The target is a sulfurtransferase from Betaproteobacteria.

Target sequence: MPVQRLFVATATALMLLSIHACSRDSGPALAAPEAFAQAQAGKLTLIDIRRPDEWRQTGVAKNALRINMAHPQGASGFVQQVATEVGGDRNTPIGLICRTGNRTSHMQHALREAGFTQVYNIKEGMVGSAAGPGWIARGLPVEPCKTC

Starting minibinder sequence: SYEDFLEEFLEEIEEIFERHGQPRDLARDFQEFVREKFNYIQKNGISNEELSQEIQFQLHFFLEDMDPDEKREVAREIREALREFIEELEREEQ

Modelled complex:
């Protein structure tokens, strides 16, 4: 009578798989001031995944790498570009920032699926969300990118 | 040619964004994404279905700051133009 063991294990596994497939708020987060402090200390690779129009409009978080989520090679191309930037070290601590945290939730999931072990979502983004006021409103440094 | 169909689709994108009062930078960045993705699929023999799915996925984020009613209308118009573009590509492949 294997029904009892299958019932319990199957329900739990399916629930967890369904939640991960949706990729909603499933990963670790950092507040913007902490992400800035860690990036300044060389302990976090900060990546701005927004579009060029957004970089031109607001500037880019100080010291952030610019890797557009709208990559022509899709999520795998984005992942490969991140891997290149960190020299292939998938244990590198990475902080992702976008406008309001939605895009970074998707790319956090993609990087973790590719074996990156320390990927943080800066959920308040550049301009704020329910998670906080955002990089700009907090007065954290930005670098202009008029030629982006 | 494939390039003629692409340019026609890119022109439709610009017209749709302009009709809805959207910034030229936003329209240009979306057109650049579409062009780069199209070139990638042509070079690597990737399916038109994947092209369509990726364009629609990214469109969601290009429009995320729009008023919800405007977002639905722009998305509908872009998806209709995209369907025509994909149909043209598939007819040319035969």
């Amino acid at each position: 009578m294997p029904v009892q063991r299958l019932f319990v294990a199957t329900a739990t596994a399916l629930m967890l798989l369904s939640i991960h497939a949706c990729s909603r708020d499933s990963g670790p987060a950092l507040a913007a001031p902490e992400a800035f402090a860690q990036a300044q200390a060389g302990k976090l690779t900060l990546i701005d995944i927004r579009r060029p129009d957004e970089w031109r409009q607001t500037g880019v978080a100080k010291n952030a790498l610019r890797i557009n989520m709208a990559h022509p090679q899709g999520a795998s191309g984005f992942v490969q570009q991140v891997a290149t930037e960190v020299g292939g070290d998938r244990n590198t601590p990475i902080g992702l920032i976008c406008r309001t945290g939605n895009r970074t939730s998707h790319m956090q999931h993609a990087l973790r699926e590719a074996g990156f072990t320390q990927v943080y979502n800066i959920k308040e983004g550049m301009v704020g969300s329910a998670a906080g006021p955002g990089w700009i409103a907090r007065g954290l440094p930005v670098e202009p990118c008029k030629t982006c | 040619s494939y390039e003629d169909f692409l340019e026609e689709f890119l022109e439709e994108i610009e017209e749709i964004f302009e009709r809805h009062g959207q910034p030229r930078d936003l329209a240009r960045d979306f057109q650049e994404f579409v062009r780069e993705k199209f070139n990638y699929i042509q070079k690597n023999g990737i399916s038109n279905e994947e092209l369509s799915q990726e364009i629609q996925f990214q469109l969601h984020f290009f429009l995320e700051d729009m008023d919800p009613d405007e977002k639905r209308e722009v998305a509908r118009e872009i998806r209709e133009a995209l369907r025509e573009f994909i149909e043209e590509l598939e007819r040319e492949e035969q």

All structures and binding effects described here come from computation, not measurement.

The binder's R28, on helix 2, lies near another positive residue, the target's R56. Is R28→M bad news for binding?

Result: Yes, predicted binding falls sharply. Methionine removes the like-charge pairing but finds no lasting contact with the target. The contacts do not explain the loss, and the starting sequence remains the working design.

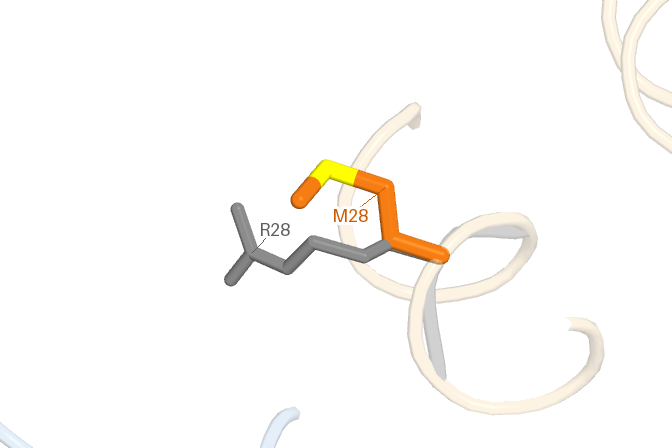
R28→M, with the earlier binder overlaid on the new pose, the old side chain gray and the new one orange; target residues, blue in close-ups, are too distant to appear here. Throughout, dashed lines are the polar contacts of just the one model drawn; the description keeps to bonds found in a majority of the models.

Farther along helix 2, the binder's E36 rests against P72 in a target loop. Should E36→V be avoided?

Result: Yes, computed binding drops steeply, and the variant cannot be placed on the target with confidence. Valine is shorter and less suited to a helix, so it may both fall short of the proline and unsettle helix 2.

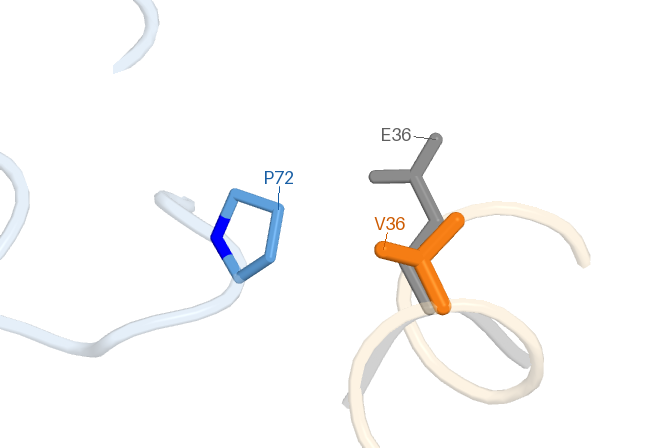
E36→V beside the target's P72.

The binder's K37 also lies against the target's P72 and forms a hydrogen bond to its backbone. If your budget covers only variants that improve binding, does K37→S qualify?

Result: It doesn't; predicted binding goes down a long way. S37 only grazes P72, and the hydrogen bond is gone. Serine is probably too short to span the gap to this loop.

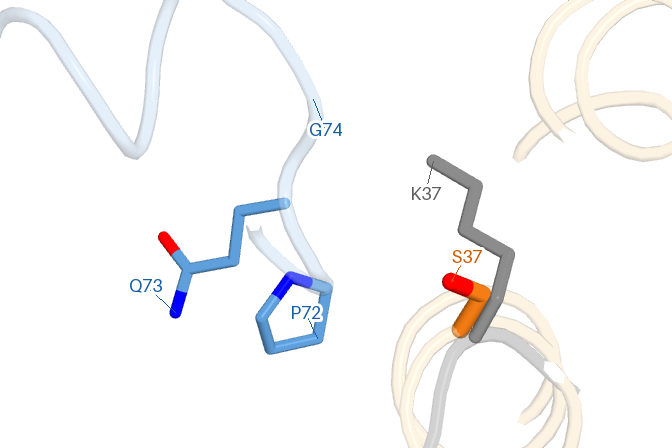
K37→S with the target's P72, Q73 and G74.

On the same helix, the binder's Y40 leans on the target's Q73. Is Y40→F, which removes the hydroxyl, an improvement over the working design?

Result: No, it is a predicted step backward. F40 still meets Q73, so the contacts offer no clear cause. The hydroxyl may suit the polar surroundings of a glutamine better than a bare ring does.

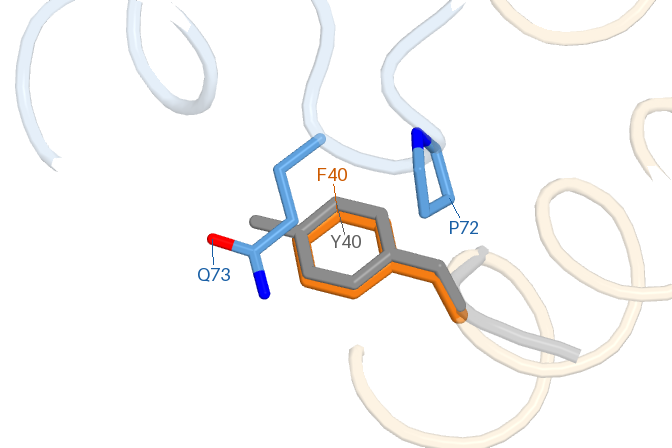
Y40→F near the target's P72 and Q73.

Return to the binder's K37, with its hydrogen bond to the backbone of the target's P72. Hypothetically, would K37→Y make binding worse or better?

Result: Far better, by prediction, and K37→Y enters the working design. Y37 trades the P72 contact for the target's Q73 and G74. The binder's E54, on helix 3, now also touches G74 and hydrogen-bonds to the backbone of the target's A75. Meanwhile, the binder's D25 and D29 lose their salt bridges to the target's R56, and D29 leaves the target's P52. Glycine leaves its backbone accessible to a flat ring, and a closer fit along this loop probably outweighs those losses.

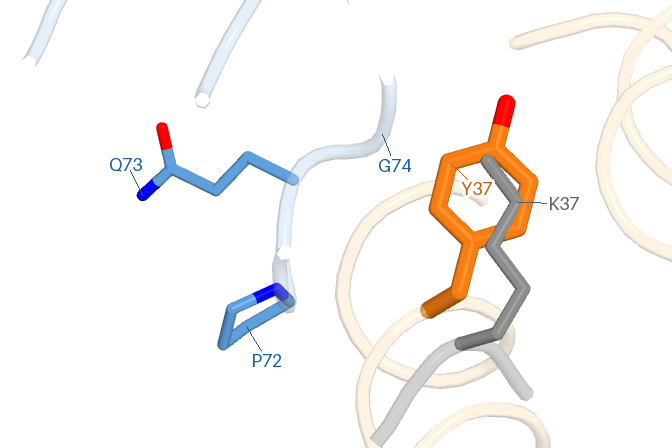
K37→Y alongside the target's P72, Q73 and G74.

On helix 3, the binder's F62 presses against the target's R51 and A70. Where does the F62→I variant land relative to the working design?

Result: Far below it in predicted binding, with no reliable bound arrangement. Isoleucine is also hydrophobic, so the position likely depends on the ring's reach and flat face, a shape well suited to lying against arginine.

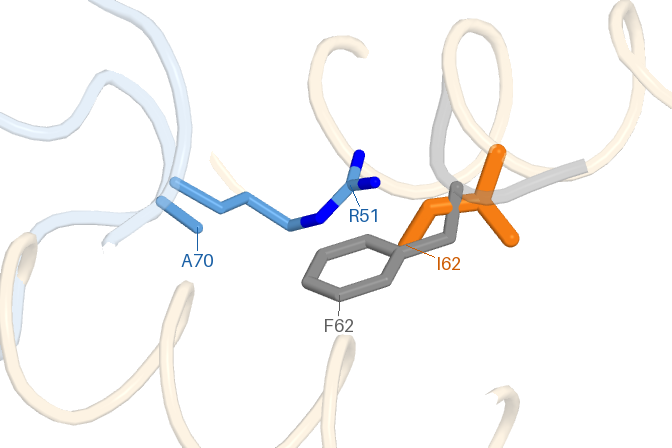
F62→I, overlaid on the earlier design's pose, with the target's R51 and A70.

The binder's F57, also on helix 3, contacts the target's M69. May I ask whether F57→L is bad news for binding?

Result: No, the prediction is neither good nor bad, and F57 stays. L57 sits against the target's H106 instead of M69. One nonpolar contact seems to substitute for another, suggesting that a ring is not essential here.

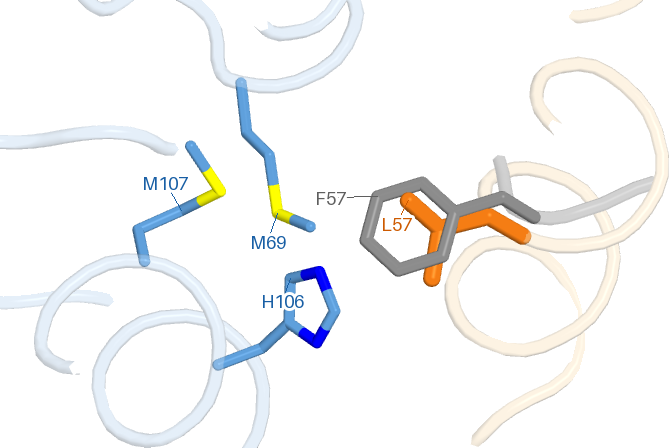
F57→L among the target's M69, H106 and M107.

The binder's L26, early in helix 2, just brushes the target's R51. Should L26→V be avoided?

Result: Yes, modelled binding drops. V26 makes only glancing contact with the target's R51 and D53. So small a change in contacts explains little, though valine's weaker preference for helices may contribute.

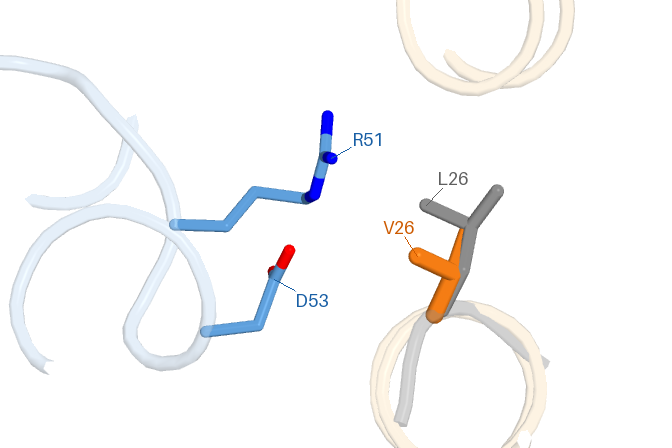
L26→V with the target's R51 and D53, the earlier binder overlaid on the new pose.

Tyrosine would put a larger side chain where the binder's L26 skims the target's R51. With funds only for variants that improve binding, does L26→Y qualify?

Result: It doesn't; computed binding is much weaker. Yet Y26 settles against R51, the binder's D25 regains its salt bridge to the target's R56, and the binder's D65 gains close contact with the target's R99. These gains do not explain the outcome. The bulky ring might strain the binder's own fold, and added contacts evidently do not guarantee a better prediction.

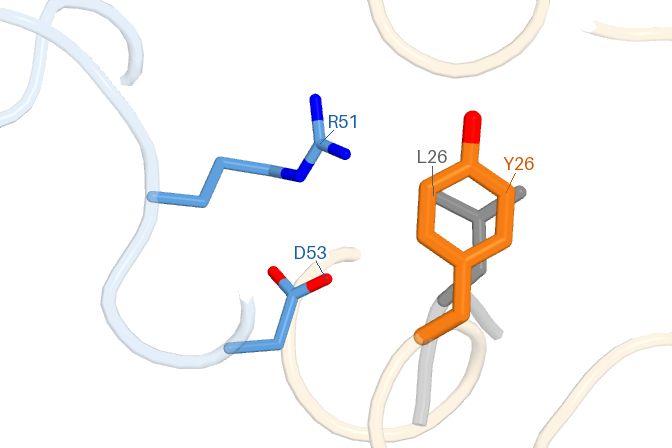
L26→Y near the target's R51 and D53.

In the working design, Q58 on helix 3 hydrogen-bonds to the backbone of the target's M69 and lies against its A70. Is Q58→W an improvement?

Result: No, it is a large predicted step backward, and the binder's placement becomes uncertain. Tryptophan probably cannot reproduce the amide's hydrogen bond, and may be too large for the space.

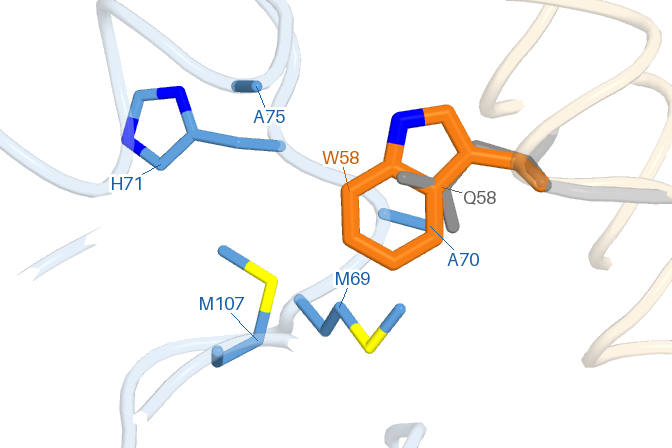
Q58→W, overlaid on the earlier design's pose, with the target's M69, A70, H71, A75 and M107.

Methionine is closer in size to the binder's Q58, which meets the target's A70 and the backbone of its M69. Would Q58→M make binding worse or better?

Result: Much worse, in the prediction. M58 touches both M69 and A70 but lacks the hydrogen bond. Elsewhere, the binder's F57 gains contact with the target's M107, while the binder's D29 loses contact with the target's D53. Together, the two mutations at position 58 suggest that filling the space is not enough, and that the target's backbone needs a polar partner.

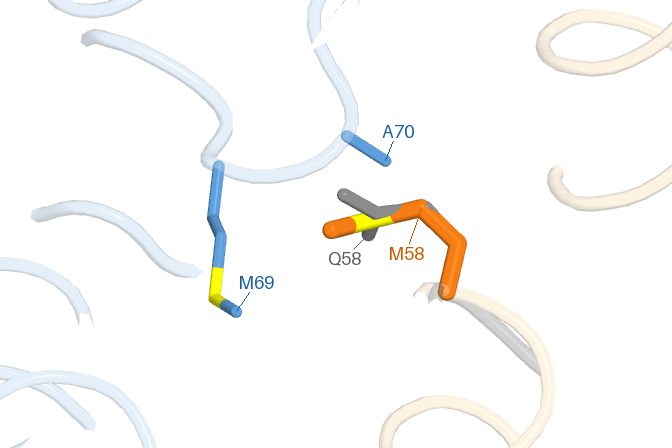
Q58→M with the target's M69 and A70, the earlier binder overlaid on the new pose.

The binder's D29, on helix 2, sits against the target's D53, bringing negative charges together. Where does the D29→S variant land relative to the working design?

Result: Above it in predicted binding, so D29→S is carried forward with K37→Y. S29 hydrogen-bonds to D53. The likely benefit is that a small, neutral hydroxyl replaces repulsion with attraction.

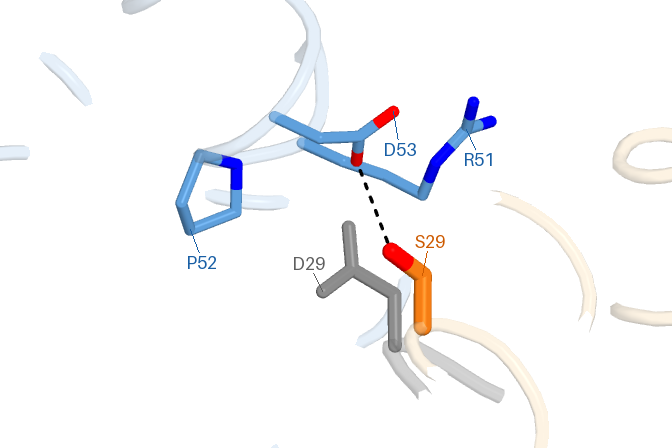
D29→S facing the target's R51, P52 and D53.

Near the end of helix 4, the binder's E93 has no persistent contact with the target. Is E93→D bad news for binding?

Result: No, it is predicted to be neither good nor bad, and it is not kept. D93 likewise has no regular partner on the target. Shortening a side chain outside the interface while preserving its charge presumably changes little.

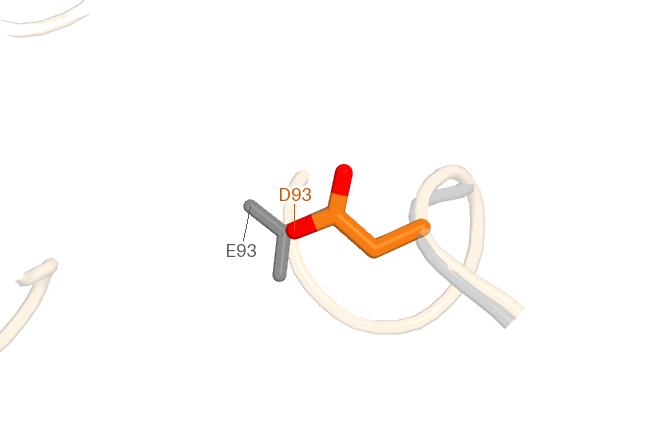
E93→D, with the earlier binder overlaid on the new pose and no target residue near enough to show.

The binder's Y37 lies along the target's Q73 and G74. Should Y37→A be avoided?

Result: Yes, expected binding drops heavily. A37 makes only faint contact with the target's P72, and the binder's E54 loses its hydrogen bond to the backbone of the target's A75. As with serine earlier, a small side chain seems unable to reach along the loop. The tyrosine may also help hold E54 in bonding position.

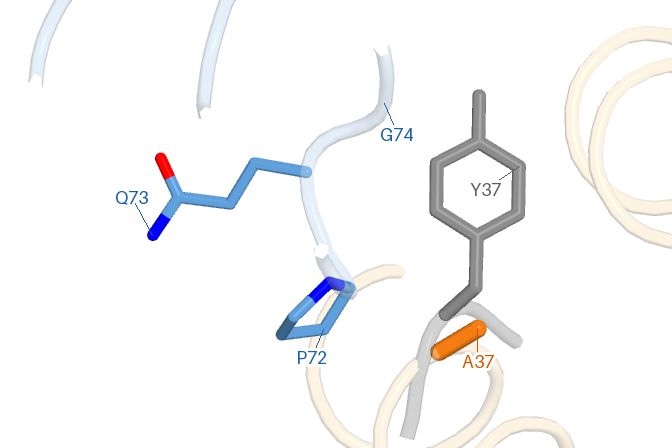
Y37→A with the target's P72, Q73 and G74.

The binder's F5, on helix 1, does not consistently touch the target. If only variants that improve binding fit your budget, does F5→A qualify?

Result: It doesn't; predicted binding is about flat, so F5 stays. A5 does not engage the target either, which probably explains why losing a whole ring matters so little here.

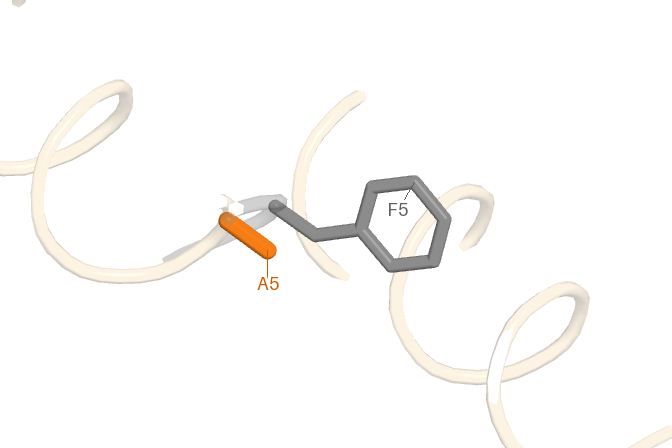
F5→A, with no target residue close enough to draw.

On helix 4, the binder's E88 also lacks a stable target partner. Is the charge-reversing E88→K variant an improvement over the working design?

Result: No, its computed binding is on par, and E88 is retained. K88 forms no lasting contact, so the charge is likely too far from the interface to matter.

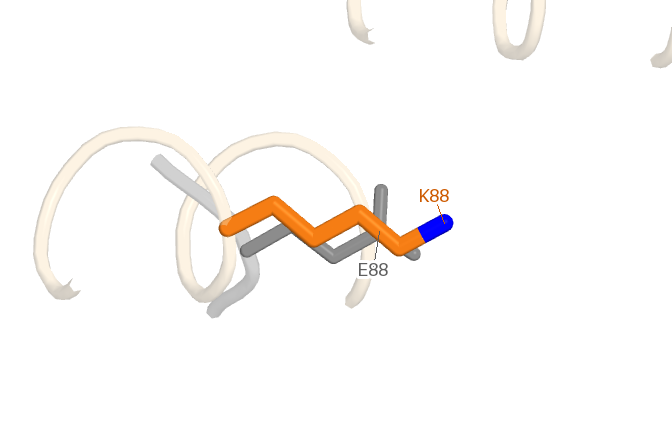
E88→K, with no target residue in drawing range.

The binder's Y40 still rests on the target's Q73. Hypothetically, would Q in its place, Y40→Q, make binding worse or better?

Result: Worse, according to the prediction. Q40 touches the target's P72 and Q73, but the binder's F33 loses the target's H71, and the binder's E54 loses both its contact with the target's G74 and its hydrogen bond to the A75 backbone. Since phenylalanine also falls short, ring and hydroxyl together may be what seats the binder on this loop.

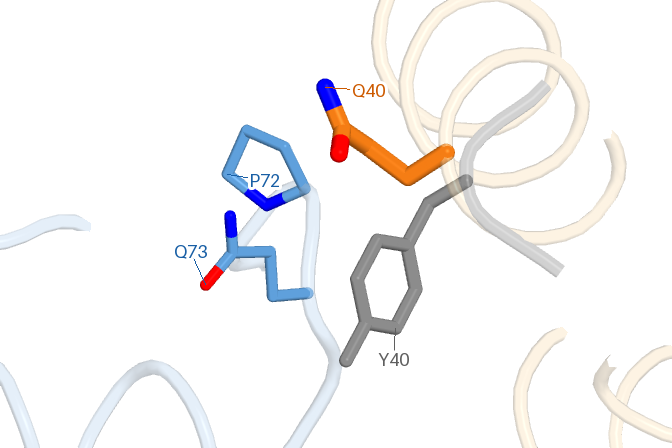
Y40→Q beside the target's P72 and Q73.

The best design overall carries K37→Y + D29→S. It is predicted to bind far better than the starting design, and its interface is modelled with confidence.

Final sequence: SYEDFLEEFLEEIEEIFERHGQPRDLARSFQEFVREYFNYIQKNGISNEELSQEIQFQLHFFLEDMDPDEKREVAREIREALREFIEELEREEQ

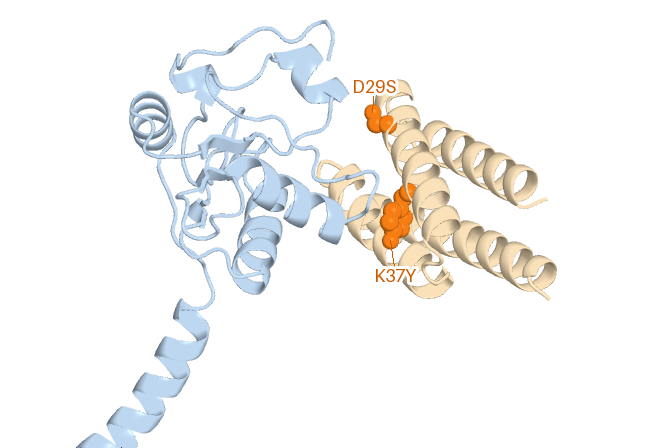
The final complex, with the target pale blue, the binder pale orange and the mutated side chains, S29 and Y37, as orange spheres.

The predictions favor a binder whose helices 2 and 3 fit closely around the target's stretch from M69 to A75. On helix 2, they favor tyrosine at 37 against the target's Q73 and G74, tyrosine at 40 against its Q73, and glutamate over valine at 36 against its P72. At 29, a small, neutral hydrogen-bond donor suits the target's D53 better than an acid does. On helix 3, they favor glutamine at 58 for the target's M69 backbone and phenylalanine at 62 against its R51 and A70, while 57 accepts either phenylalanine or leucine.

Other modelled contacts come from positions that are never mutated, so their individual importance is untested. The binder's F33 meets the target's A70 and H71, E54 meets the target's G74 and A75, and F61 meets the target's M69, R103 and H106. The binder's acidic E64 and D65 form salt bridges with the target's R103 and R99, respectively.

The predictions argue against small side chains at binder position 37, valine at 36, isoleucine at 62, hydrophobic replacements at 58, and giving up the ring or hydroxyl at 40. They also favor keeping L26 and R28, although target contacts do not explain why. The mutations tried away from the interface, at 5, 88 and 93, offer no predicted gain.